# A minibinder against a Mycobacteriales nucleotidyltransferase family protein

The target is a nucleotidyltransferase family protein from Mycobacteriales.

Target sequence: SVRAGLAEADRMRADYAVLHVIDTPDVGPAVVARVLGRAVSSGSGLARAYFGDRPGHPVVIARRHWPALLKRLSGDRGAGDYLRDRPDVENVECGDLAGGQDIDEP

Starting binder sequence: ELTLEEFLELLLKDPLKFAKELKKRKADSRYGDPFKFTKDSKGNSTAKGAFKIDDNEYQLQLTFDKNGNAFITIYRLDDSNSPSFALILIRQ

The predicted pose of the binder on its target:
């Protein structure tokens, strides 16, 4: 679970958490690298991938946000809810890097 | 030697398969520390090892739980001021 992963990241003293879903071949390493880099260079330490107007994964969250995020994960709420409520999240366009969604329909 | 993108591609595609390949092969013989997987009391498979990405040295801490999730923390060994990051890969 995301909670278990954050607990492990905290025990290991990581500075950033990259939340992603296994078996998503359309979202490759270039997407992860772009979103992570944007989070690291941002003042908020928060970034998430967008594919057109659809939010997706990965989501990158700096360590300082993990206590508040963990409170929001109770019940059926995910990391997306936490990020949706914040005005300071880097929304990183990744449609040019993903092949599985046809979001380049001009 | 692995680039960061090659490393991430292997992990994102199938982290359990990646872990099995590491178990069969030494990570990088220049460091002398093959990835050795052990089990914790919760049944998670864990390993620690070092590798090079783009001529920089990194330490991996890997944990694979019984549900197929992967938790990988990556530290840069040759620059303690560089941020570390944890990949939290969830099987759905």
């Amino acid at each position: 679970s995301v909670r278990a992963g954050l607990a492990e990241a905290d025990r290991m003293r990581a500075d950033y958490a990259v939340l992603h879903v296994i078996d998503t071949p359309d979202v490759g390493p270039a997407v992860v690298a772009r979103v992570l880099g944007r989070a690291v260079s941002s003042g908020s330490g928060l970034a998430r991938a967008y594919f057109g107007d659809r939010p997706g994964h990965p989501v990158v969250i700096a360590r300082r946000h993990w206590p508040a995020l963990l409170k929001r994960l109770s019940g059926d709420r995910g990391a997306g809810d936490y990020l949706r409520d914040r005005p300071d999240v880097e929304n990183v366009e990744c449609g040019d890097l993903a092949g599985g969604q046809d979001i380049d329909e001009p | 030697e692995l680039t960061l993108e090659e490393f991430l591609e292997l992990l994102l595609k199938d982290p359990l398969k990646f872990a099995k390949e590491l178990k069969k092969r030494k990570a990088d013989s220049r460091y002398g520390d093959p990835f050795k997987f052990t089990k914790d009391s919760k049944g998670n498979s864990t390993a620690k090892g070092a590798f090079k990405i783009d001529d920089n040295e990194y330490q991996l801490q890997l944990t694979f739980d019984k549900n197929g999730n992967a938790f990988i923390t990556i530290y840069r060994l040759d620059d303690s001021n560089s941020p570390s990051f944890a990949l939290i890969l969830i099987r759905q």

Every structure and binding outcome described here is predicted by computation, not measured.

## Helix 1 and the binder's sheet

Trial 1 mutates the binder from L to I at position 12 and N to D at position 69. The predicted effect is negative. In helix 1, I12 lies against target P29 and V32, as the leucine does. In strand 4, D69 trades a faint touch on target S1 and I22 for a hydrogen bond to the S1 backbone. These contacts do not explain the decline, and the starting binder remains the best design so far.

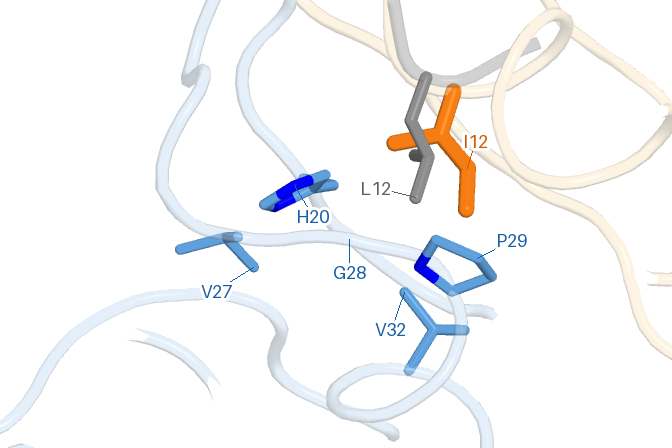
L to I at position 12 near target H20, P29 and V32, with the old side chain gray, the new one orange and target residues blue. In every panel, a dashed line is a polar contact in that particular model; the discussion ignores those that don't recur across predictions.

Trial 2 pairs L to I at position 12 with A to I at position 86, and the modelled interaction gets weaker. Binder I12 keeps target V32 but exchanges P29 for H20. In strand 5, I86 reaches beyond target A9 to E8, A14 and A17, while binder T63 and F71 lose their contacts with target E8. That loss may outweigh the added packing. Neither mutation is kept.

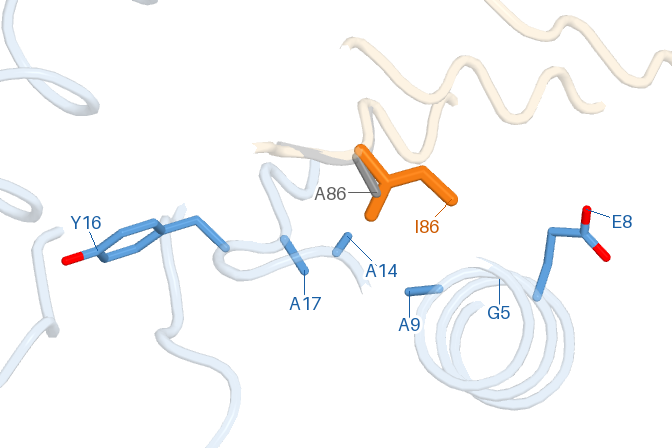
A to I at position 86, with target E8, A9, A14 and A17.

Trial 3, E to D at position 9 with A to V at position 70, is expected to reduce affinity greatly. The shorter D9 in helix 1 no longer rests on target P29, and V70 in strand 4 loses the alanine's marginal contact with target I22. Binder F85 gains packing on target V18, apparently too little to compensate, and the pair is dropped.

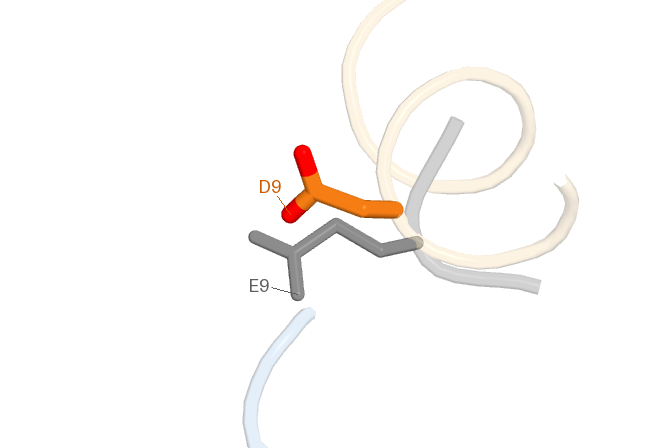
E to D at position 9, with the old binder overlaid on the new pose and no target residue near enough to draw.

Trial 4 introduces E to A at position 9 and R to D at position 91. Here the predicted effect is strongly negative. Binder A9 still meets target P29, and loop residue 91 still grazes target I22. Binder F85 gains target V18, while I90 loses target S1. These modest shifts hardly account for the result, though the charge reversal at position 91 might contribute. Both mutations are discarded.

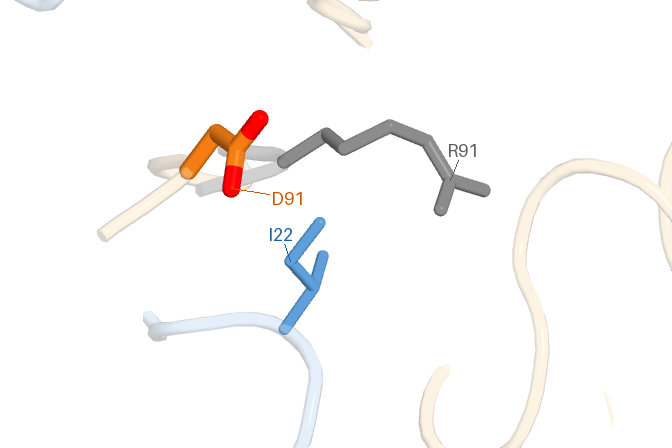
R to D at position 91, beside target I22.

## The strand that pairs with the target

In trial 5, S to L at position 84 and A to V at position 86 make the modelled interaction much weaker. Both original residues join strand 5 to the target through backbone hydrogen bonds, and the S84 side chain also bonds to target D15. The mutant cannot be placed reliably on the target and is rejected. Losing the serine hydroxyl is a plausible cause, but the valine's share is unknown.

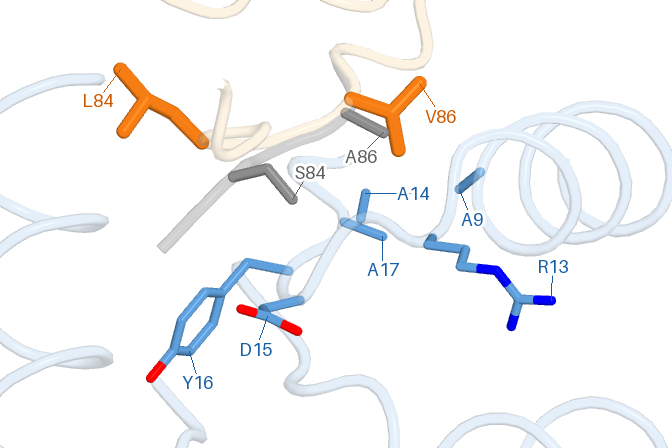
S to L at position 84 and A to V at position 86, with target A9, D15 and Y16.

Trial 6 combines A to V at position 86 with L to Q at position 89, for a large negative predicted effect. Originally, binder A86 sits against target A9 and binder L89 against target I22. After mutation, no dependable binding arrangement emerges. A polar amide may be a poor partner for I22, although the valine shared with trial 5 could also be responsible. Neither is retained.

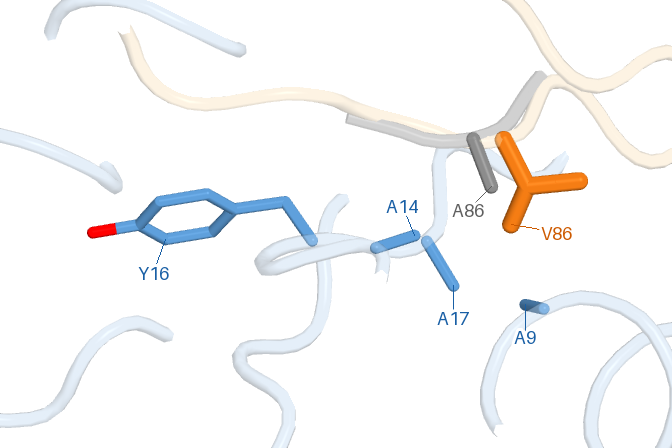
A to V at position 86, among target A9, A14, Y16 and A17.

Trial 7 changes L to V at position 8 and L to Q at position 87, which is expected to reduce affinity sharply. Binder L8 in helix 1 covers target P29, and L87 in strand 5 covers target V18. With one shortened and the other made polar, the binder's placement becomes uncertain, perhaps because both hydrophobic contacts suffer. The leucines stay.

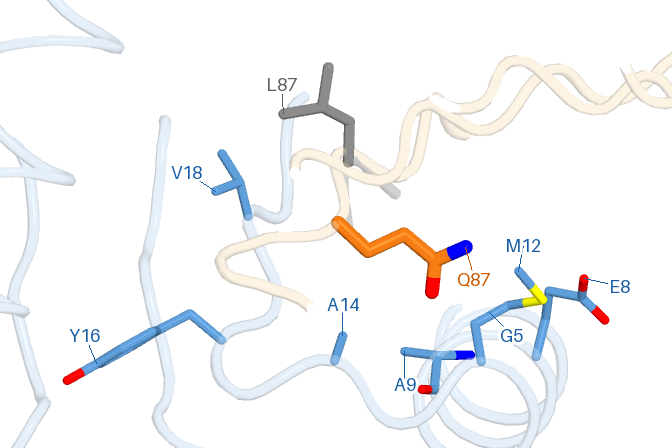
L to Q at position 87, with target residues including Y16 and V18.

Trial 8 brings I to F at position 90 and Q to W at position 92. The modelled interaction gets far weaker. Binder F90 preserves the backbone bonds to target H20 and I22, but its packing shifts from S1 and V2 to V2, L19 and H20. At the binder's terminus, W92 meets target V21 as the glutamine does. One or both rings may fit poorly at this end of the strand, and the pair is set aside.

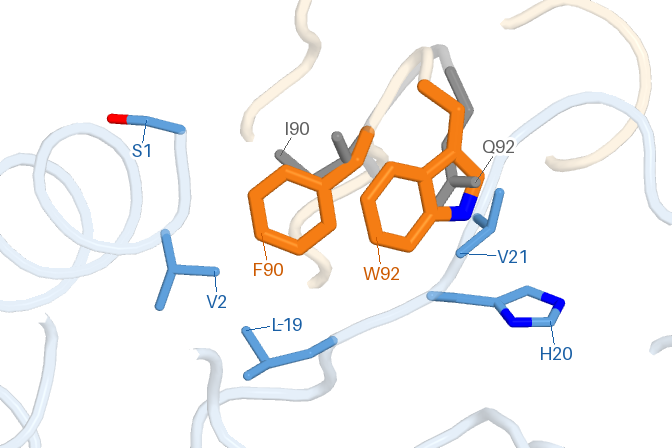
I to F at position 90 and Q to W at position 92, with target V2, L19, H20 and V21.

## The flanks of the paired strand

In trial 9, L to V at position 11 and L to I at position 12 leave predicted affinity essentially unchanged. Position 11 in helix 1 has no persistent target contact with either side chain. Binder I12 holds target V32 and moves from P29 to H20, possibly an even exchange. The starting binder is still the best design so far.

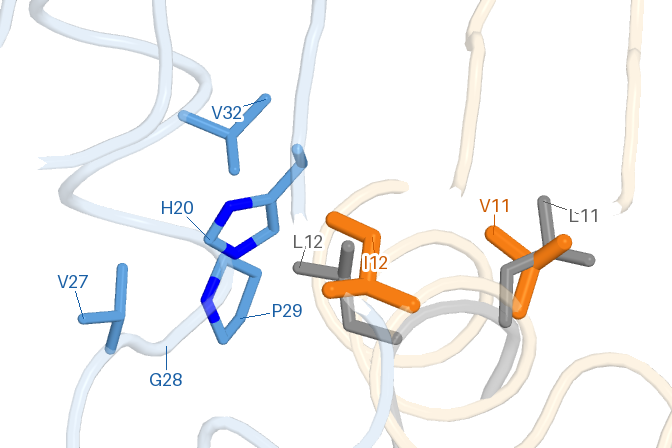
L to V at position 11 and L to I at position 12, with target H20, P29 and V32.

Trial 10 tests G to Q at position 68 with R to F at position 91, and the predicted effect is heavily negative. Binder G68 in strand 4 and R91 in the terminal loop only brush target I22, yet the mutant has no trustworthy docked arrangement. Such faint contacts do not explain this, though replacing glycine might strain the binder's own backbone. Neither mutation goes forward.

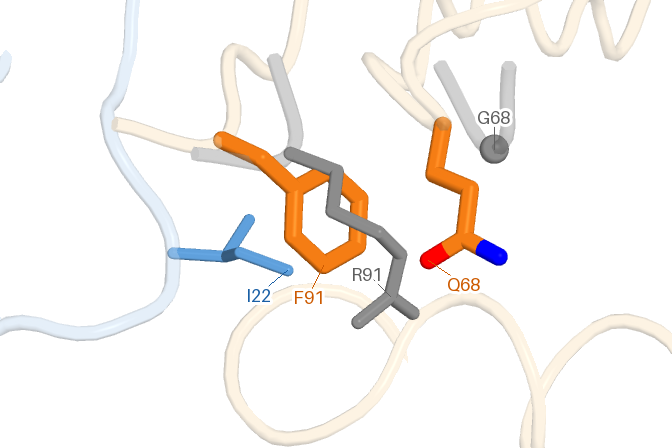
G to Q at position 68 and R to F at position 91, with target I22.

Trial 11, A to V at position 70 and T to Y at position 73, is expected to reduce affinity. In strand 4, V70 settles more firmly on target I22, while Y73 keeps the packing on target M12, bonds to its backbone and reaches A14. Binder E5 gains target A30, and R91 forms a salt bridge with target D23. However, binder P15 leaves target I22, and binder T63 and Y75 lose their hydrogen bonds to target E8 and M12. The new contacts seem not to repay those they displace, and the pair is dropped.

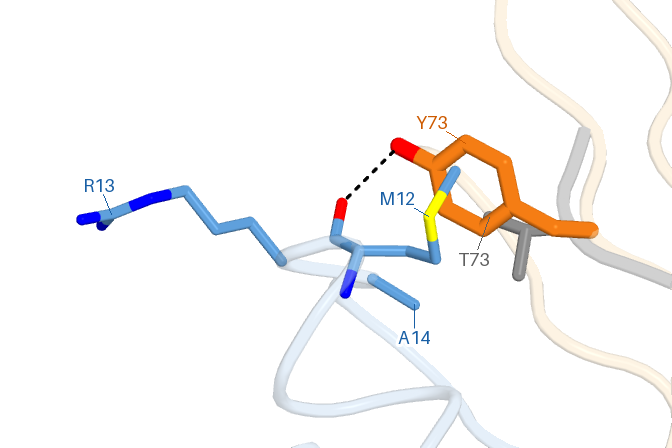
T to Y at position 73, beside target M12, R13 and A14.

With K to L at position 13 and N to S at position 69, trial 12 yields a much weaker modelled interaction. In helix 1, L13 rests on target P25, replacing the lysine's slight contact with D23. Binder S69 skims only target S1. Binder F85 gains target V18, but T63 and F71 both let go of target E8, which may matter here as in trial 2. The mutations are not kept.

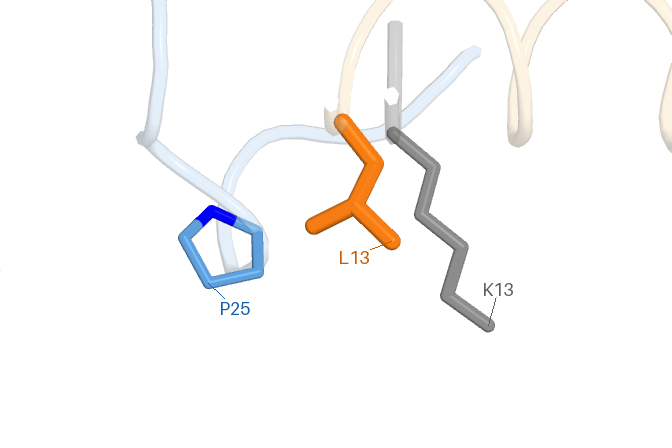
K to L at position 13, next to target P25.

## The sheet beside the target's first helix

Trial 13 mutates L to F at position 8 and I to D at position 88. The predicted effect is very negative. Binder L8 normally touches target P29, while I88 nestles among target G5, L6 and L19. The mutant finds no reliable placement and is discarded. Burying a charge in that nonpolar site is probably costly, although the larger F8 may contribute.

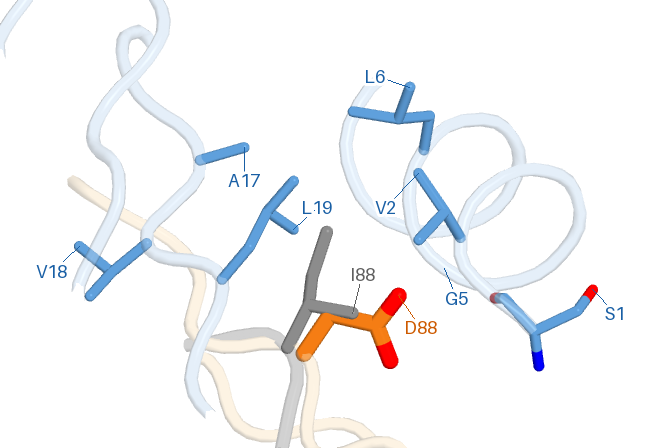
I to D at position 88, among target G5, L6 and L19.

In trial 14, T to R at position 63 and A to Q at position 86 weaken the modelled interaction. In strand 3, R63 replaces a hydrogen bond to target E8 with packing and a salt bridge, while Q86 keeps the alanine's contacts. Meanwhile, binder F71 loses target A4 and E8, and I90 loses target V2. The charge pair may be worth less than this lost packing. Neither mutation is adopted.

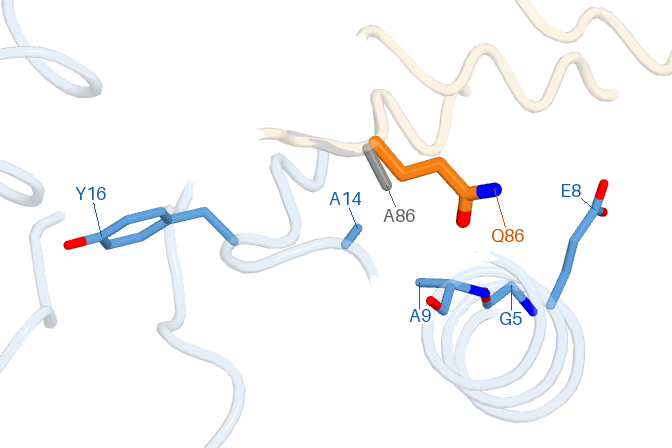
A to Q at position 86, with target E8, A9 and A14.

Trial 15 combines A to I at position 86 with L to F at position 87, and the predicted effect is positive. Binder I86 extends its packing from target A9 to E8, A14 and A17, with its backbone bonds intact. On the strand's other face, F87 takes over the leucine's contact with target V18, and binder F85 gains target V40. Unlike in trial 2, binder T63 and F71 keep hold of target E8. Fuller hydrophobic packing on both faces may explain the gain, though neither mutation is tested alone. This pair is carried forward in the best design so far.

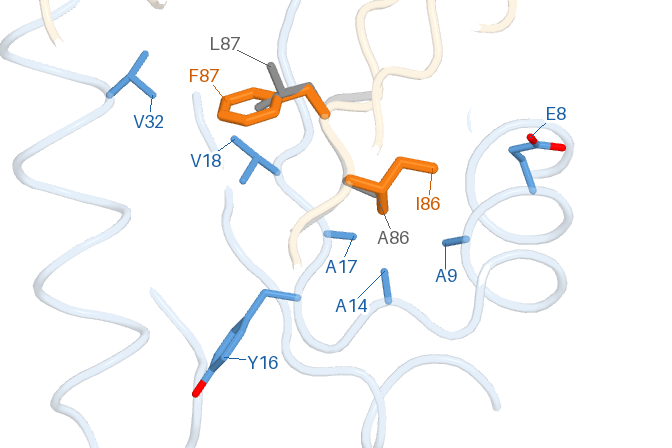
A to I at position 86 and L to F at position 87, with target A9, A14, A17, V18 and V32.

## Helix 1 and the region around strand 5

Trial 16 adds E to D at position 5 and S to F at position 82, with a neutral predicted effect. Either acid at position 5 in helix 1 only grazes target P29. In the binder's loop, F82 makes no lasting contact, whereas the serine lightly touches target D15. Both sites appear peripheral, and neither mutation is kept.

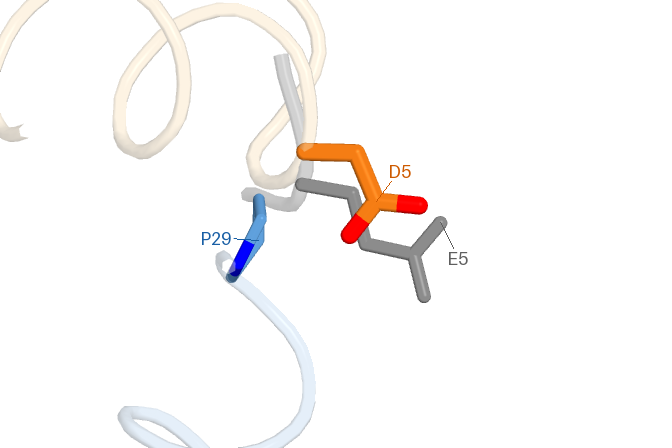
E to D at position 5, near target P29.

Trial 17, L to V at position 12 and F to V at position 87, is expected to reduce affinity greatly. In the best design so far, L12 lies against target H20 and V32, and F87 against target V18. With both valines, the binding geometry becomes uncertain, possibly because they are too short to fill these sites. Binder L12 and F87 stay.

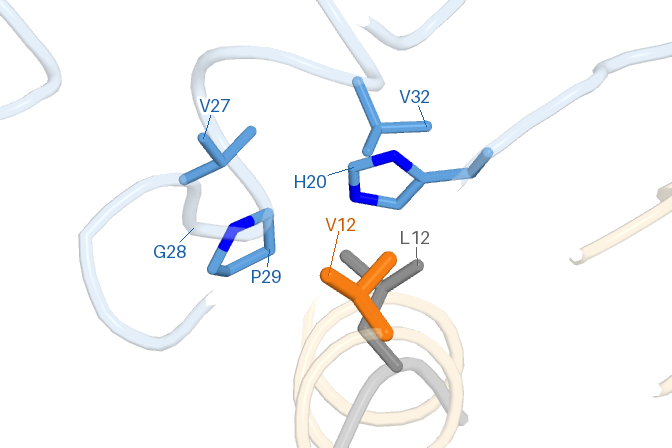
L to V at position 12, with target H20, P29 and V32.

Trial 18 makes the mutations L to I at position 12 and Y to R at position 75. The modelled interaction gets stronger. Binder I12 keeps target H20 and V32 and adds G28, while binder E9 regains target P29. In strand 4, Y75 has no stable contact in the best design so far, but R75 bonds to the target M12 backbone, as the tyrosine does in the starting binder. Arginine's long, flexible side chain may reach that backbone more easily. The two contributions cannot be separated, and both mutations are kept.

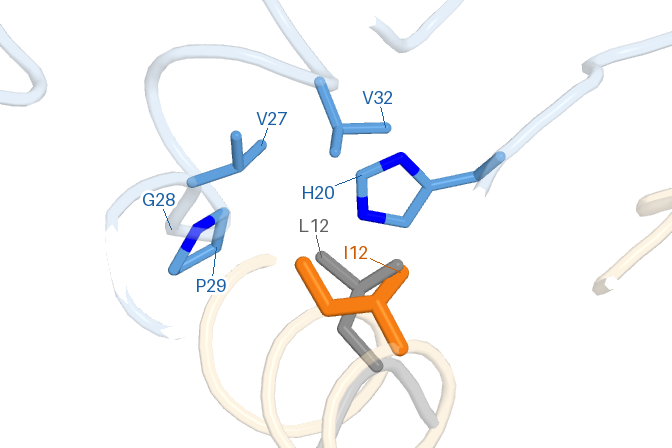
L to I at position 12, with target H20, G28 and V32.

## The whole interface

The best design overall comes from trial 18 and is predicted to bind far more strongly than the starting binder. It carries L to I at position 12, Y to R at position 75, A to I at position 86 and L to F at position 87.

Final binder sequence: ELTLEEFLELLIKDPLKFAKELKKRKADSRYGDPFKFTKDSKGNSTAKGAFKIDDNEYQLQLTFDKNGNAFITIRRLDDSNSPSFIFILIRQ

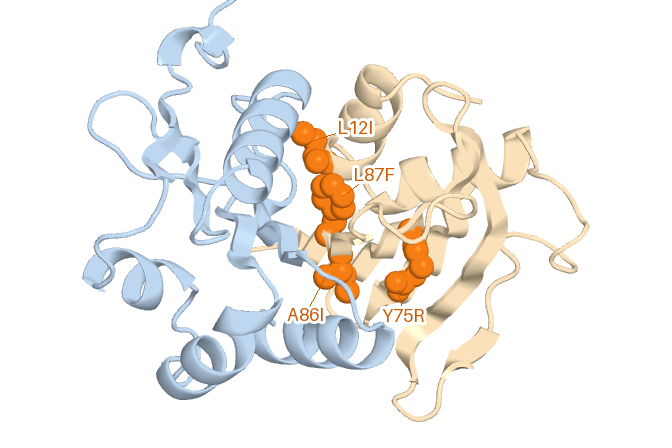
The whole final complex, with the target pale blue, the binder pale orange and side chains that differ from the start as orange spheres.

The predictions favor a binder strand whose positions 84, 86, 88 and 90 form backbone hydrogen bonds along target D15 to I22. The favored side chains are a small polar S84 beside target D15, isoleucines at 86, 88 and 90 toward the target's first helix, and large hydrophobic F85, F87 and L89 on the opposite face. Around this strand, binder L8 and I12 cover the patch at target P29 and V32, T63 and F71 hold target E8, and R75 donates a hydrogen bond to the target M12 backbone.

The predictions disfavor designs with polar or charged residues at binder positions 87 to 89, valine at 86 or 87, leucine at 84, or aromatics at 90 and 92, as well as designs that gain contacts while giving up those with target E8. Each of these lessons comes from paired mutations, and context matters: I12 and I86 together lower predicted affinity in the starting binder, yet both belong to the best design alongside R75 and F87.